# Mutating a nanobody against a MoaD/ThiS family protein

The surface this nanobody covers on its target, a MoaD/ThiS family protein, is a stretch of strands and loops where hydrophobic side chains lie beside charged ones. Every structure and binding outcome here comes from prediction, not measurement.

Target: MLVRVLLFAACRRAVENKDSIVVEVPAELDNDGREYCTVETLRKRLPEVLQKLAAHSAVAVNLEYAEAWQRVYSQDEVALIPPVSGG

Starting nanobody: QVQLQESGGGLVQAGGSLRLSCAVSGSISSLKDLDWYRQAPGKQRELVASLTSDGSTSYADSVKGRFTITRDNAKNTVYLQMNSLKPEDTAVYYCHALEPGRSYRAGSTNYWGQGTQVTVSS

Here is the predicted structure of the unmutated complex.
Amino acid sequence: MLVRVLLFAACRRAVENKDSIVVEVPAELDNDGREYCTVETLRKRLPEVLQKLAAHSAVAVNLEYAEAWQRVYSQDEVALIPPVSGG
Amino acid sequence: QVQLQESGGGLVQAGGSLRLSCAVSGSISSLKDLDWYRQAPGKQRELVASLTSDGSTSYADSVKGRFTITRDNAKNTVYLQMNSLKPEDTAVYYCHALEPGRSYRAGSTNYWGQGTQVTVSS
Repeated sequence: MLVRVLLFAACRRAVENKDSIVVEVPAELDNDGREYCTVETLRKRLPEVLQKLAAHSAVAVNLEYAEAWQRVYSQDEVALIPPVSGG
Repeated sequence: QVQLQESGGGLVQAGGSLRLSCAVSGSISSLKDLDWYRQAPGKQRELVASLTSDGSTSYADSVKGRFTITRDNAKNTVYLQMNSLKPEDTAVYYCHALEPGRSYRAGSTNYWGQGTQVTVSS
């Protein structure tokens, strides 16, 4: 499945100031036959250039911070939010 | 404000081809990151193809090798070339653009076209 990930601050800068990236992730099926991935699986599929930043960044799904086990569906809005720093 | 208008849908026999177009207009001065989604009856809307501003493309496994997303910057238009069409490709196809806010807290704006029907007969 494809997931578009919005990028901000240091994460944006790490990918030449692109506003987002698209990540191909292995999908699981829920009880209704809908495809999803977990936030944990999504993190593992992020480009190498983002891996270090992502380890210290939050993932938000539909404007809410998400845990590693939370599900991401095809139409969900996903963001990678780096930590607040002194600059 | 950004406006998206799809065209090129229709009825086609299995194995056939169609080219969808998405015209981008409004306050946008250049093409942004653009997607094609599709929604078959009774299914969730799924991301099928994406085009990032740097020219990178991504495809769902179900369409890899058959679909190609391209753009024409002079016309502010994005295309979806669909080859070797299957009945399973029958869906409404939506052009989509996502405009992130200047920060995470500002939110993002989703732009959707009205959709174009693609029907693939066996």

Numbering is sequential along each chain rather than by an antibody scheme. Initially, the binder's CDR1 faces target R4, its CDR2 meets L2, K18 and V22, and its CDR3 reaches the hydrophobic patch around F8. Each step mutates the parent, the best design so far.

## Step 1: D33->E, G101->F, Y104->F

Problem: What do D33->E in CDR1 and G101->F and Y104->F in CDR3 do?

Solution: Predicted affinity decreases, and the parent stays. In the parent, D33 forms a salt bridge with target R4, and Y104 covers the F8 patch and hydrogen-bonds to the target's L63 backbone. The mutant cannot be placed reliably, so the cause is unresolved.

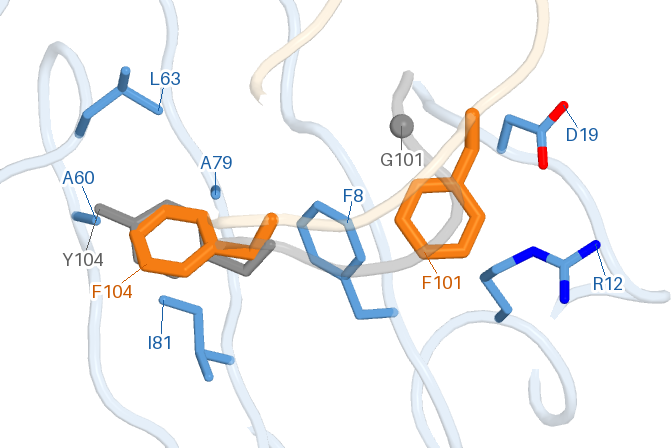
Y104->F and G101->F near target F8, L63 and I81, with old side chains gray, new ones orange and target residues blue. Each close-up shows one of several predicted models, with close polar atoms joined by dashes; the discussion ignores those that don't recur across predictions.

## Step 2: L98->F, P100->L, G107->F

Problem: How does CDR3 respond to L98->F, P100->L and G107->F?

Solution: The predicted effect is positive, and this becomes the parent. Binder position 98 extends its packing from target L6 to R4 and D19, while position 100 adds L6 and F8 to D19. F107 makes no consistent contact here. Burying more hydrophobic surface plausibly helps, though no mutation is isolated.

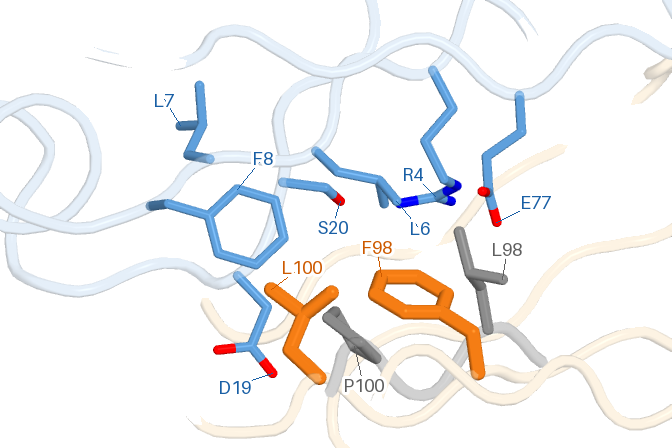
P100->L and L98->F beside target R4, L6, F8 and D19.

## Step 3: D33->Q, S53->D

Problem: What follows from D33->Q in CDR1 with S53->D in CDR2?

Solution: Predicted binding is much weaker, so both are dropped. Neutral Q33 keeps the hydrogen bond to target S20 but loses the R4 salt bridge. Binder position 53 no longer brushes target K18, and neighbouring D54 stops packing against it. The lost charge pair may contribute.

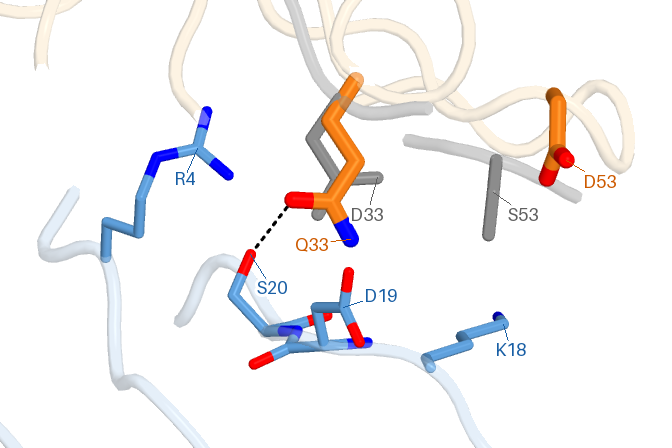
D33->Q and S53->D near target R4, K18 and S20.

## Step 4: Y59->N, F98->N, S103->G

Problem: What happens with Y59->N in CDR2 and F98->N and S103->G in CDR3?

Solution: The set is predicted to weaken binding greatly and is discarded. No dependable pose emerges. Y59 and S103 only graze the target, so a likely suspect is replacing the F98 ring, which rests on target R4, L6 and D19, with a small polar amide.

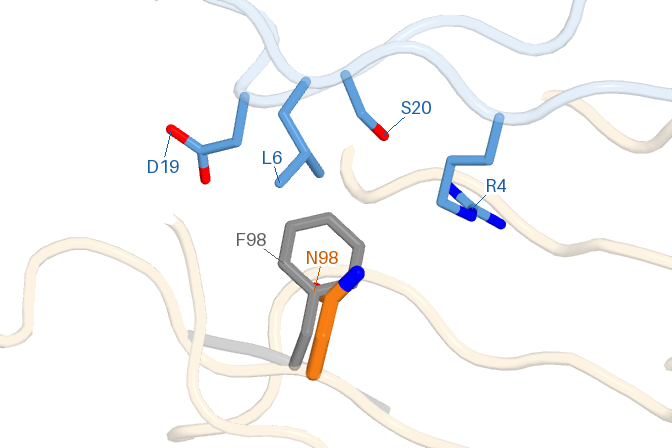
F98->N beside target R4, L6 and D19.

## Step 5: S58->V, L100->F

Problem: How do S58->V in CDR2 and L100->F in CDR3 fare?

Solution: Predicted affinity decreases sharply, and the parent stands. S58 fits against target L2 and V22, and L100 against L6, F8 and D19. Branching or extra bulk might crowd either site, but the mutant's placement is too uncertain to tell.

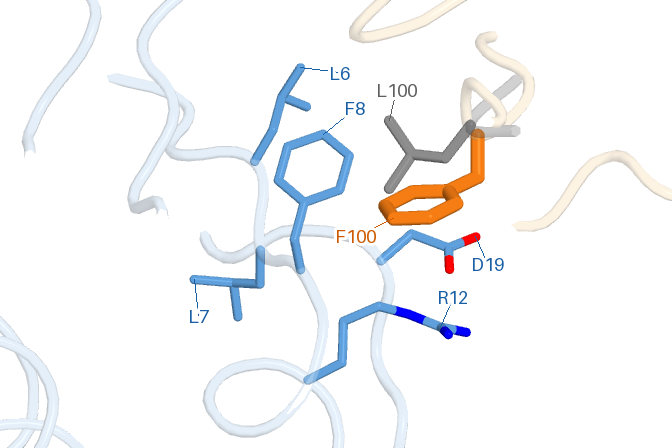
L100->F near target L6, F8 and D19.

## Step 6: S58->W, R105->Y

Problem: What comes of S58->W in CDR2 with R105->Y in CDR3?

Solution: The predicted effect is strongly negative, and neither is kept. The pose is again unreliable. R105 only skims target L63, whereas S58 sits against L2 and V22. Together with step 5, this suggests limited room at binder position 58.

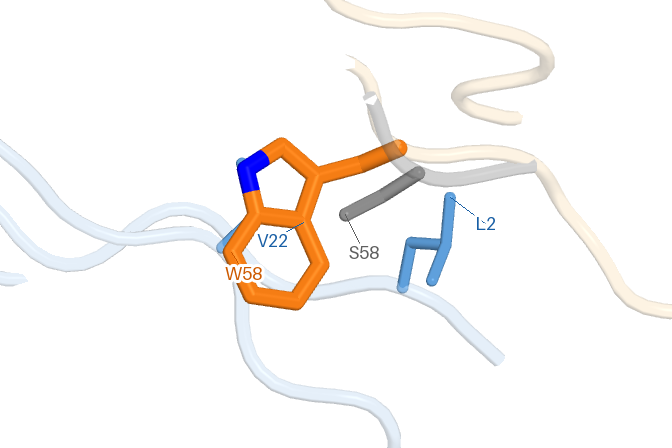
S58->W beside target L2 and V22.

## Step 7: T52->D, S108->A

Problem: How do T52->D in CDR2 and S108->A in CDR3 affect binding?

Solution: They are predicted to strengthen binding, and both carry forward. T52 has no stable contact, but D52 forms salt bridges with target R4 and K18. Binder position 108 stays marginal near target L6 and E77, so the acid between two basic residues is the likelier contributor.

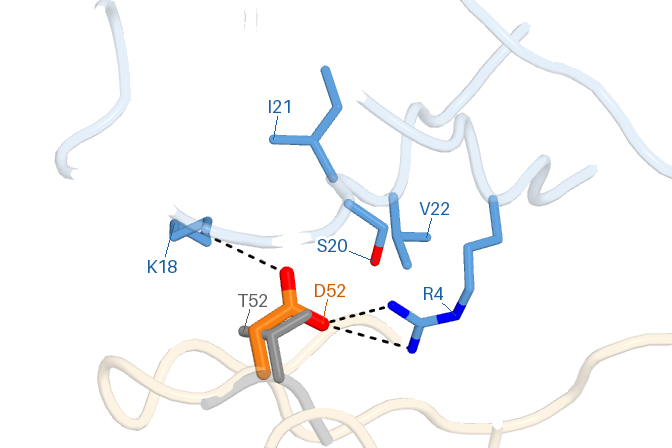
T52->D near target R4 and K18.

## Step 8: D33->V, D52->T, S56->D

Problem: What results from D33->V in CDR1 plus D52->T and S56->D in CDR2?

Solution: Predicted binding is far weaker, leaving the parent in place. Binder positions 33 and 52 both lose their salt bridges to target R4, along with their respective links to S20 and K18. D56 newly pairs with K18, which apparently cannot compensate.

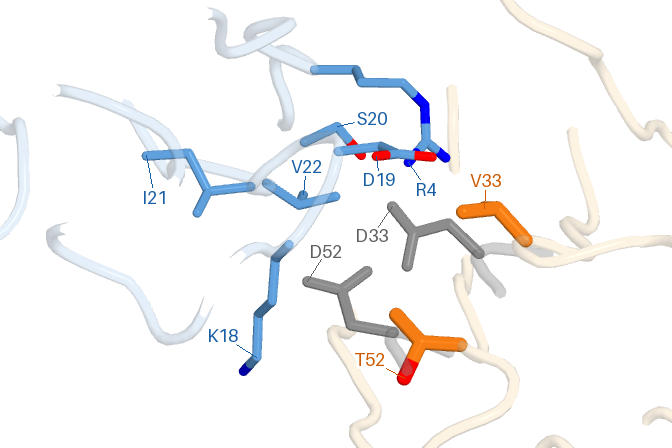
D33->V and D52->T near target R4, K18 and S20.

## Step 9: Y59->V, Y104->L

Problem: What if CDR2 takes Y59->V and CDR3 takes Y104->L?

Solution: The pair is predicted to diminish binding greatly and is set aside. V59 loses faint contacts with target L2 and E24. Y104 has no consistent contact in this parent, while L104 rests on target L63. These contacts do not explain so large a drop.

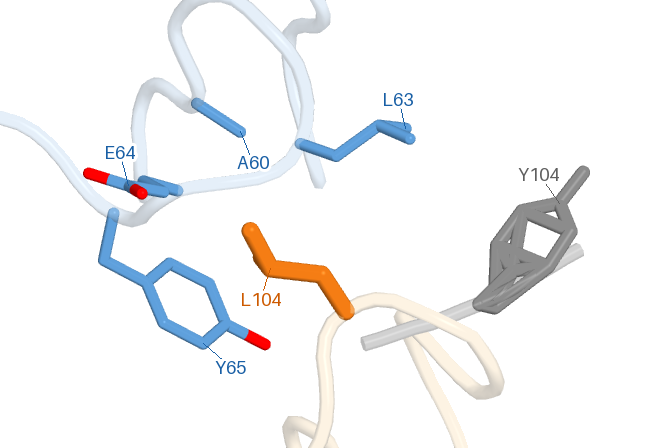
Y104->L near target L63 and Y65, with the old binder laid onto the new pose.

## Step 10: D35->L, S56->T

Problem: What is the effect of D35->L in CDR1 with S56->T in CDR2?

Solution: Predicted affinity increases, giving a new parent. L35 only grazes target R4, whose salt bridges to binder D35, D33 and D52 all disappear. T56 brushes target K18, while binder K32 and L47 gain packing on target D19 and V22. Better packing may outweigh the charge pairs, since burying an acid costs it its hydration.

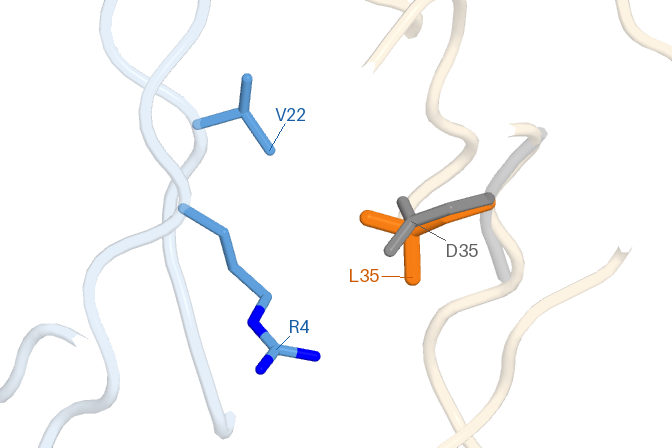
D35->L near target R4 and V22.

## Step 11: G101->R, A106->G

Problem: Do G101->R and A106->G in CDR3 matter?

Solution: The predicted effect is neutral, so the parent stays. Binder position 101 gives up a faint contact with target F8, and 106 gains one with L63. Both seem peripheral.

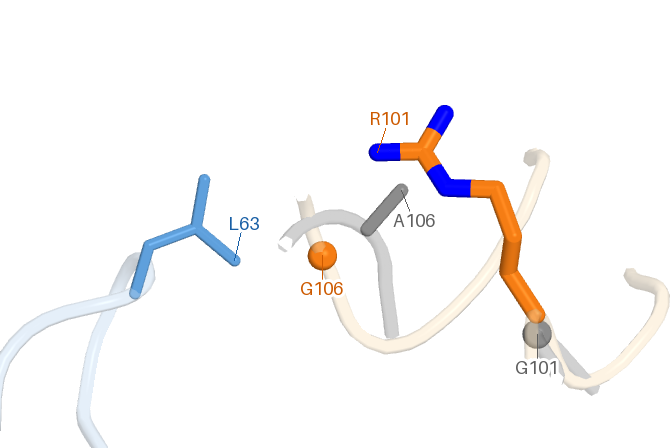
A106->G and G101->R near target L63.

## Step 12: D54->I, G101->R, A106->G

Problem: What if D54->I in CDR2 joins G101->R and A106->G?

Solution: Predicted affinity is essentially unchanged, and none is adopted. I54 loses the salt bridge to target K18 but still lies against it, as binder D52 now does too. Lysine's long hydrocarbon stem may suit isoleucine.

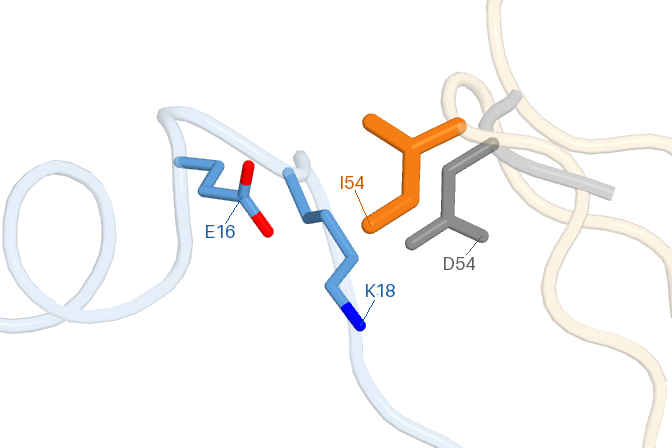
D54->I near target E16 and K18.

## Step 13: D54->I, T109->Y

Problem: How does D54->I fare alongside T109->Y in CDR3?

Solution: Predicted binding is about the same, and the parent remains. I54 again keeps only the packing on target K18, and position 109 has no lasting contact before or after. The D54 salt bridge looks dispensable.

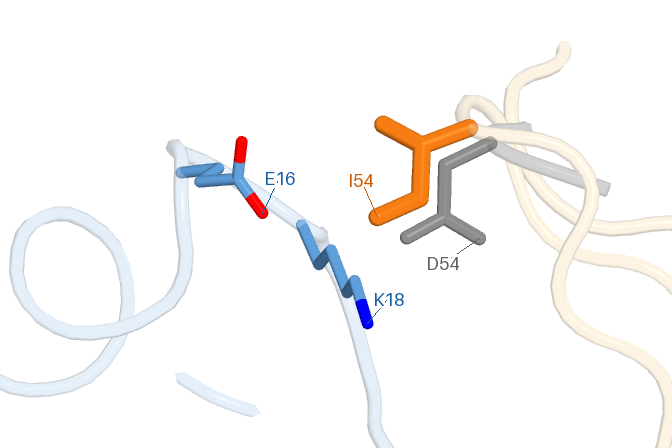
D54->I beside target E16 and K18.

## Step 14: L34->F, T56->D

Problem: What do L34->F in CDR1 and T56->D in CDR2 bring?

Solution: The predicted effect is negligible, and neither is retained. Position 34 stays clear of the target. D56 turns a light touch on target K18 into a salt bridge, but binder D54 now sits near target E16, where repulsion may offset it.

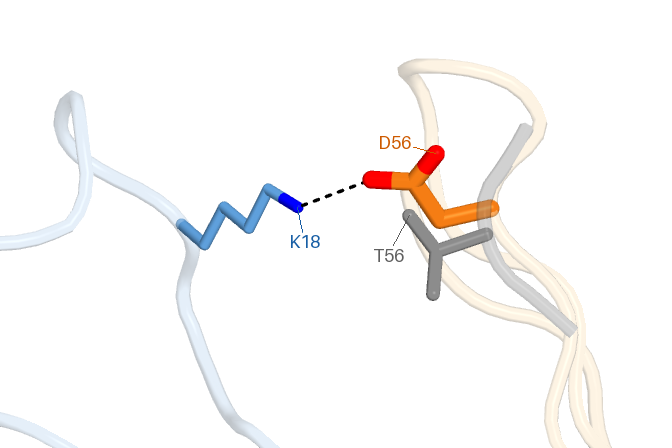
T56->D near target K18.

## Step 15: T56->D, G101->R, T109->Y

Problem: What happens when T56->D accompanies G101->R and T109->Y?

Solution: Predicted affinity holds level, so the parent is kept. D56 pairs with target K18, and binder D54 again nears target E16. R101 merely grazes target F8, and Y109 finds no regular partner.

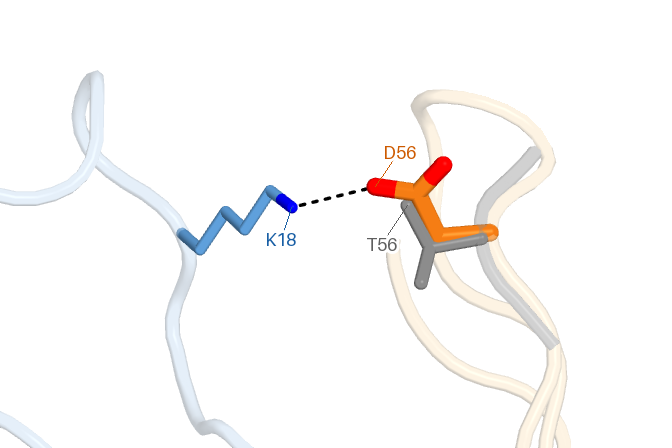
T56->D beside target K18.

## Step 16: T56->D, A106->G

Problem: And T56->D with A106->G?

Solution: The pair is predicted to leave binding about the same and is not carried forward. The bridge to target K18 and the nearby like charges recur, while position 106 remains unengaged. With binder D52 and D54 already there, another acid seems redundant.

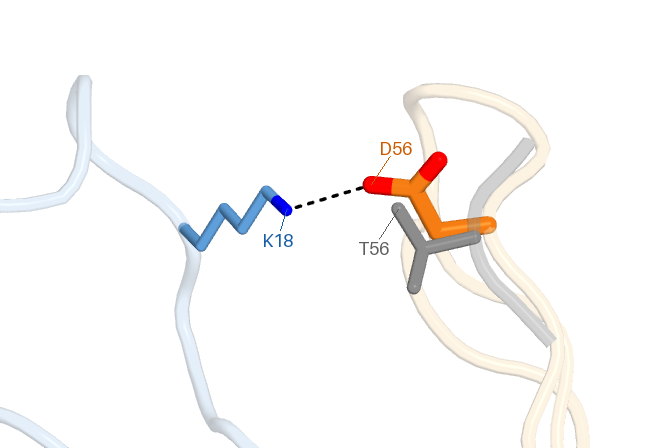
T56->D and target K18.

## Step 17: F98->L, F107->L

Problem: How do F98->L and F107->L in CDR3 change things?

Solution: Predicted affinity decreases steeply, and both are rejected. L98 keeps target R4 and L6 but loses D19 and S20. In this parent, F107 covers target F8, A60, L63, E77, A79 and I81, whereas L107 holds none of them. Leucine probably lacks the ring's breadth, though the two losses cannot be separated.

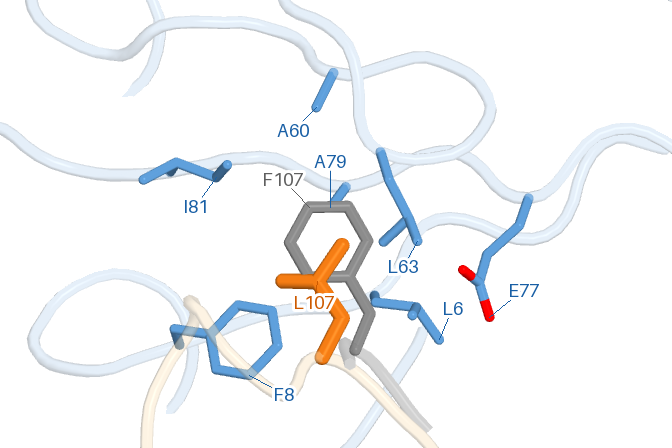
F107->L near target F8, L63, A79 and I81.

## Step 18: Y104->R, A108->R

Problem: What do Y104->R and A108->R do in CDR3?

Solution: They are predicted to weaken binding markedly, and the parent stays. R104 loses tyrosine's contact with target I81. R108 forms a salt bridge with target E77 but approaches positively charged R4. Binder F107 also leaves target F8, A60 and L63, suggesting that the arginines unseat the loop.

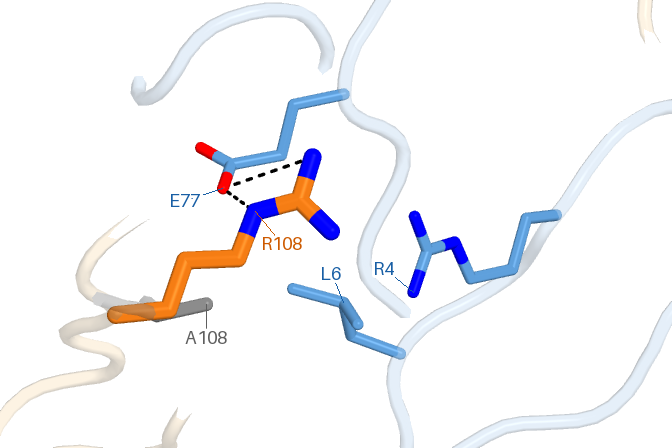
A108->R near target R4, L6 and E77.

## What this target wants

The best design comes from step 10 and carries D35->L, T52->D, S56->T, L98->F, P100->L, G107->F and S108->A. Its predicted binding is far stronger than the starting nanobody's, with a confidently modelled interface.

Final nanobody: QVQLQESGGGLVQAGGSLRLSCAVSGSISSLKDLLWYRQAPGKQRELVASLDSDGTTSYADSVKGRFTITRDNAKNTVYLQMNSLKPEDTAVYYCHAFELGRSYRAFATNYWGQGTQVTVSS

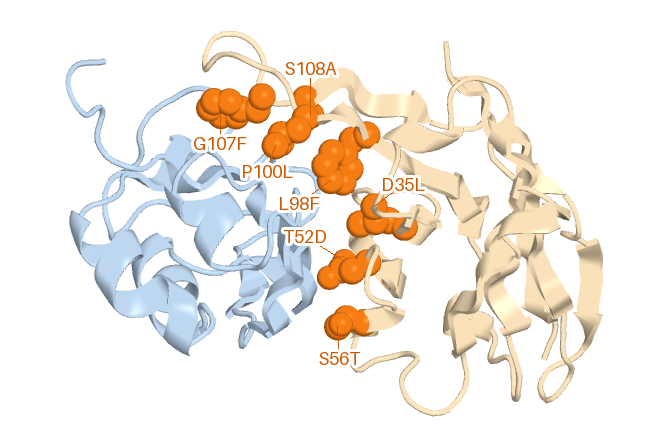
The final complex, with the target pale blue, the binder pale orange and side chains that differ from the start as orange spheres.

The predictions favor a hydrophobic CDR3: phenylalanine at 98 over target R4 and L6, leucine at 100 against L6 and F8, and phenylalanine at 107 on the F8, L63 and I81 patch, with Y104 alongside. They also favor aspartate at binder 52 for target K18, D33 hydrogen-bonding to S20, and leucine at 35 paired with threonine at 56. Small S58 and framework L47 cover target L2 and V22. Binder positions 54, 101, 106 and 109 tolerate the replacements tried.

Though the evidence comes from combined mutations, the predictions argue against shrinking F98 or F107, enlarging S58 or L100, replacing D33, Y59 or Y104, and placing arginines at 104 and 108. Extra acid near target K18 brings no predicted gain, so a new salt bridge need not make a better design.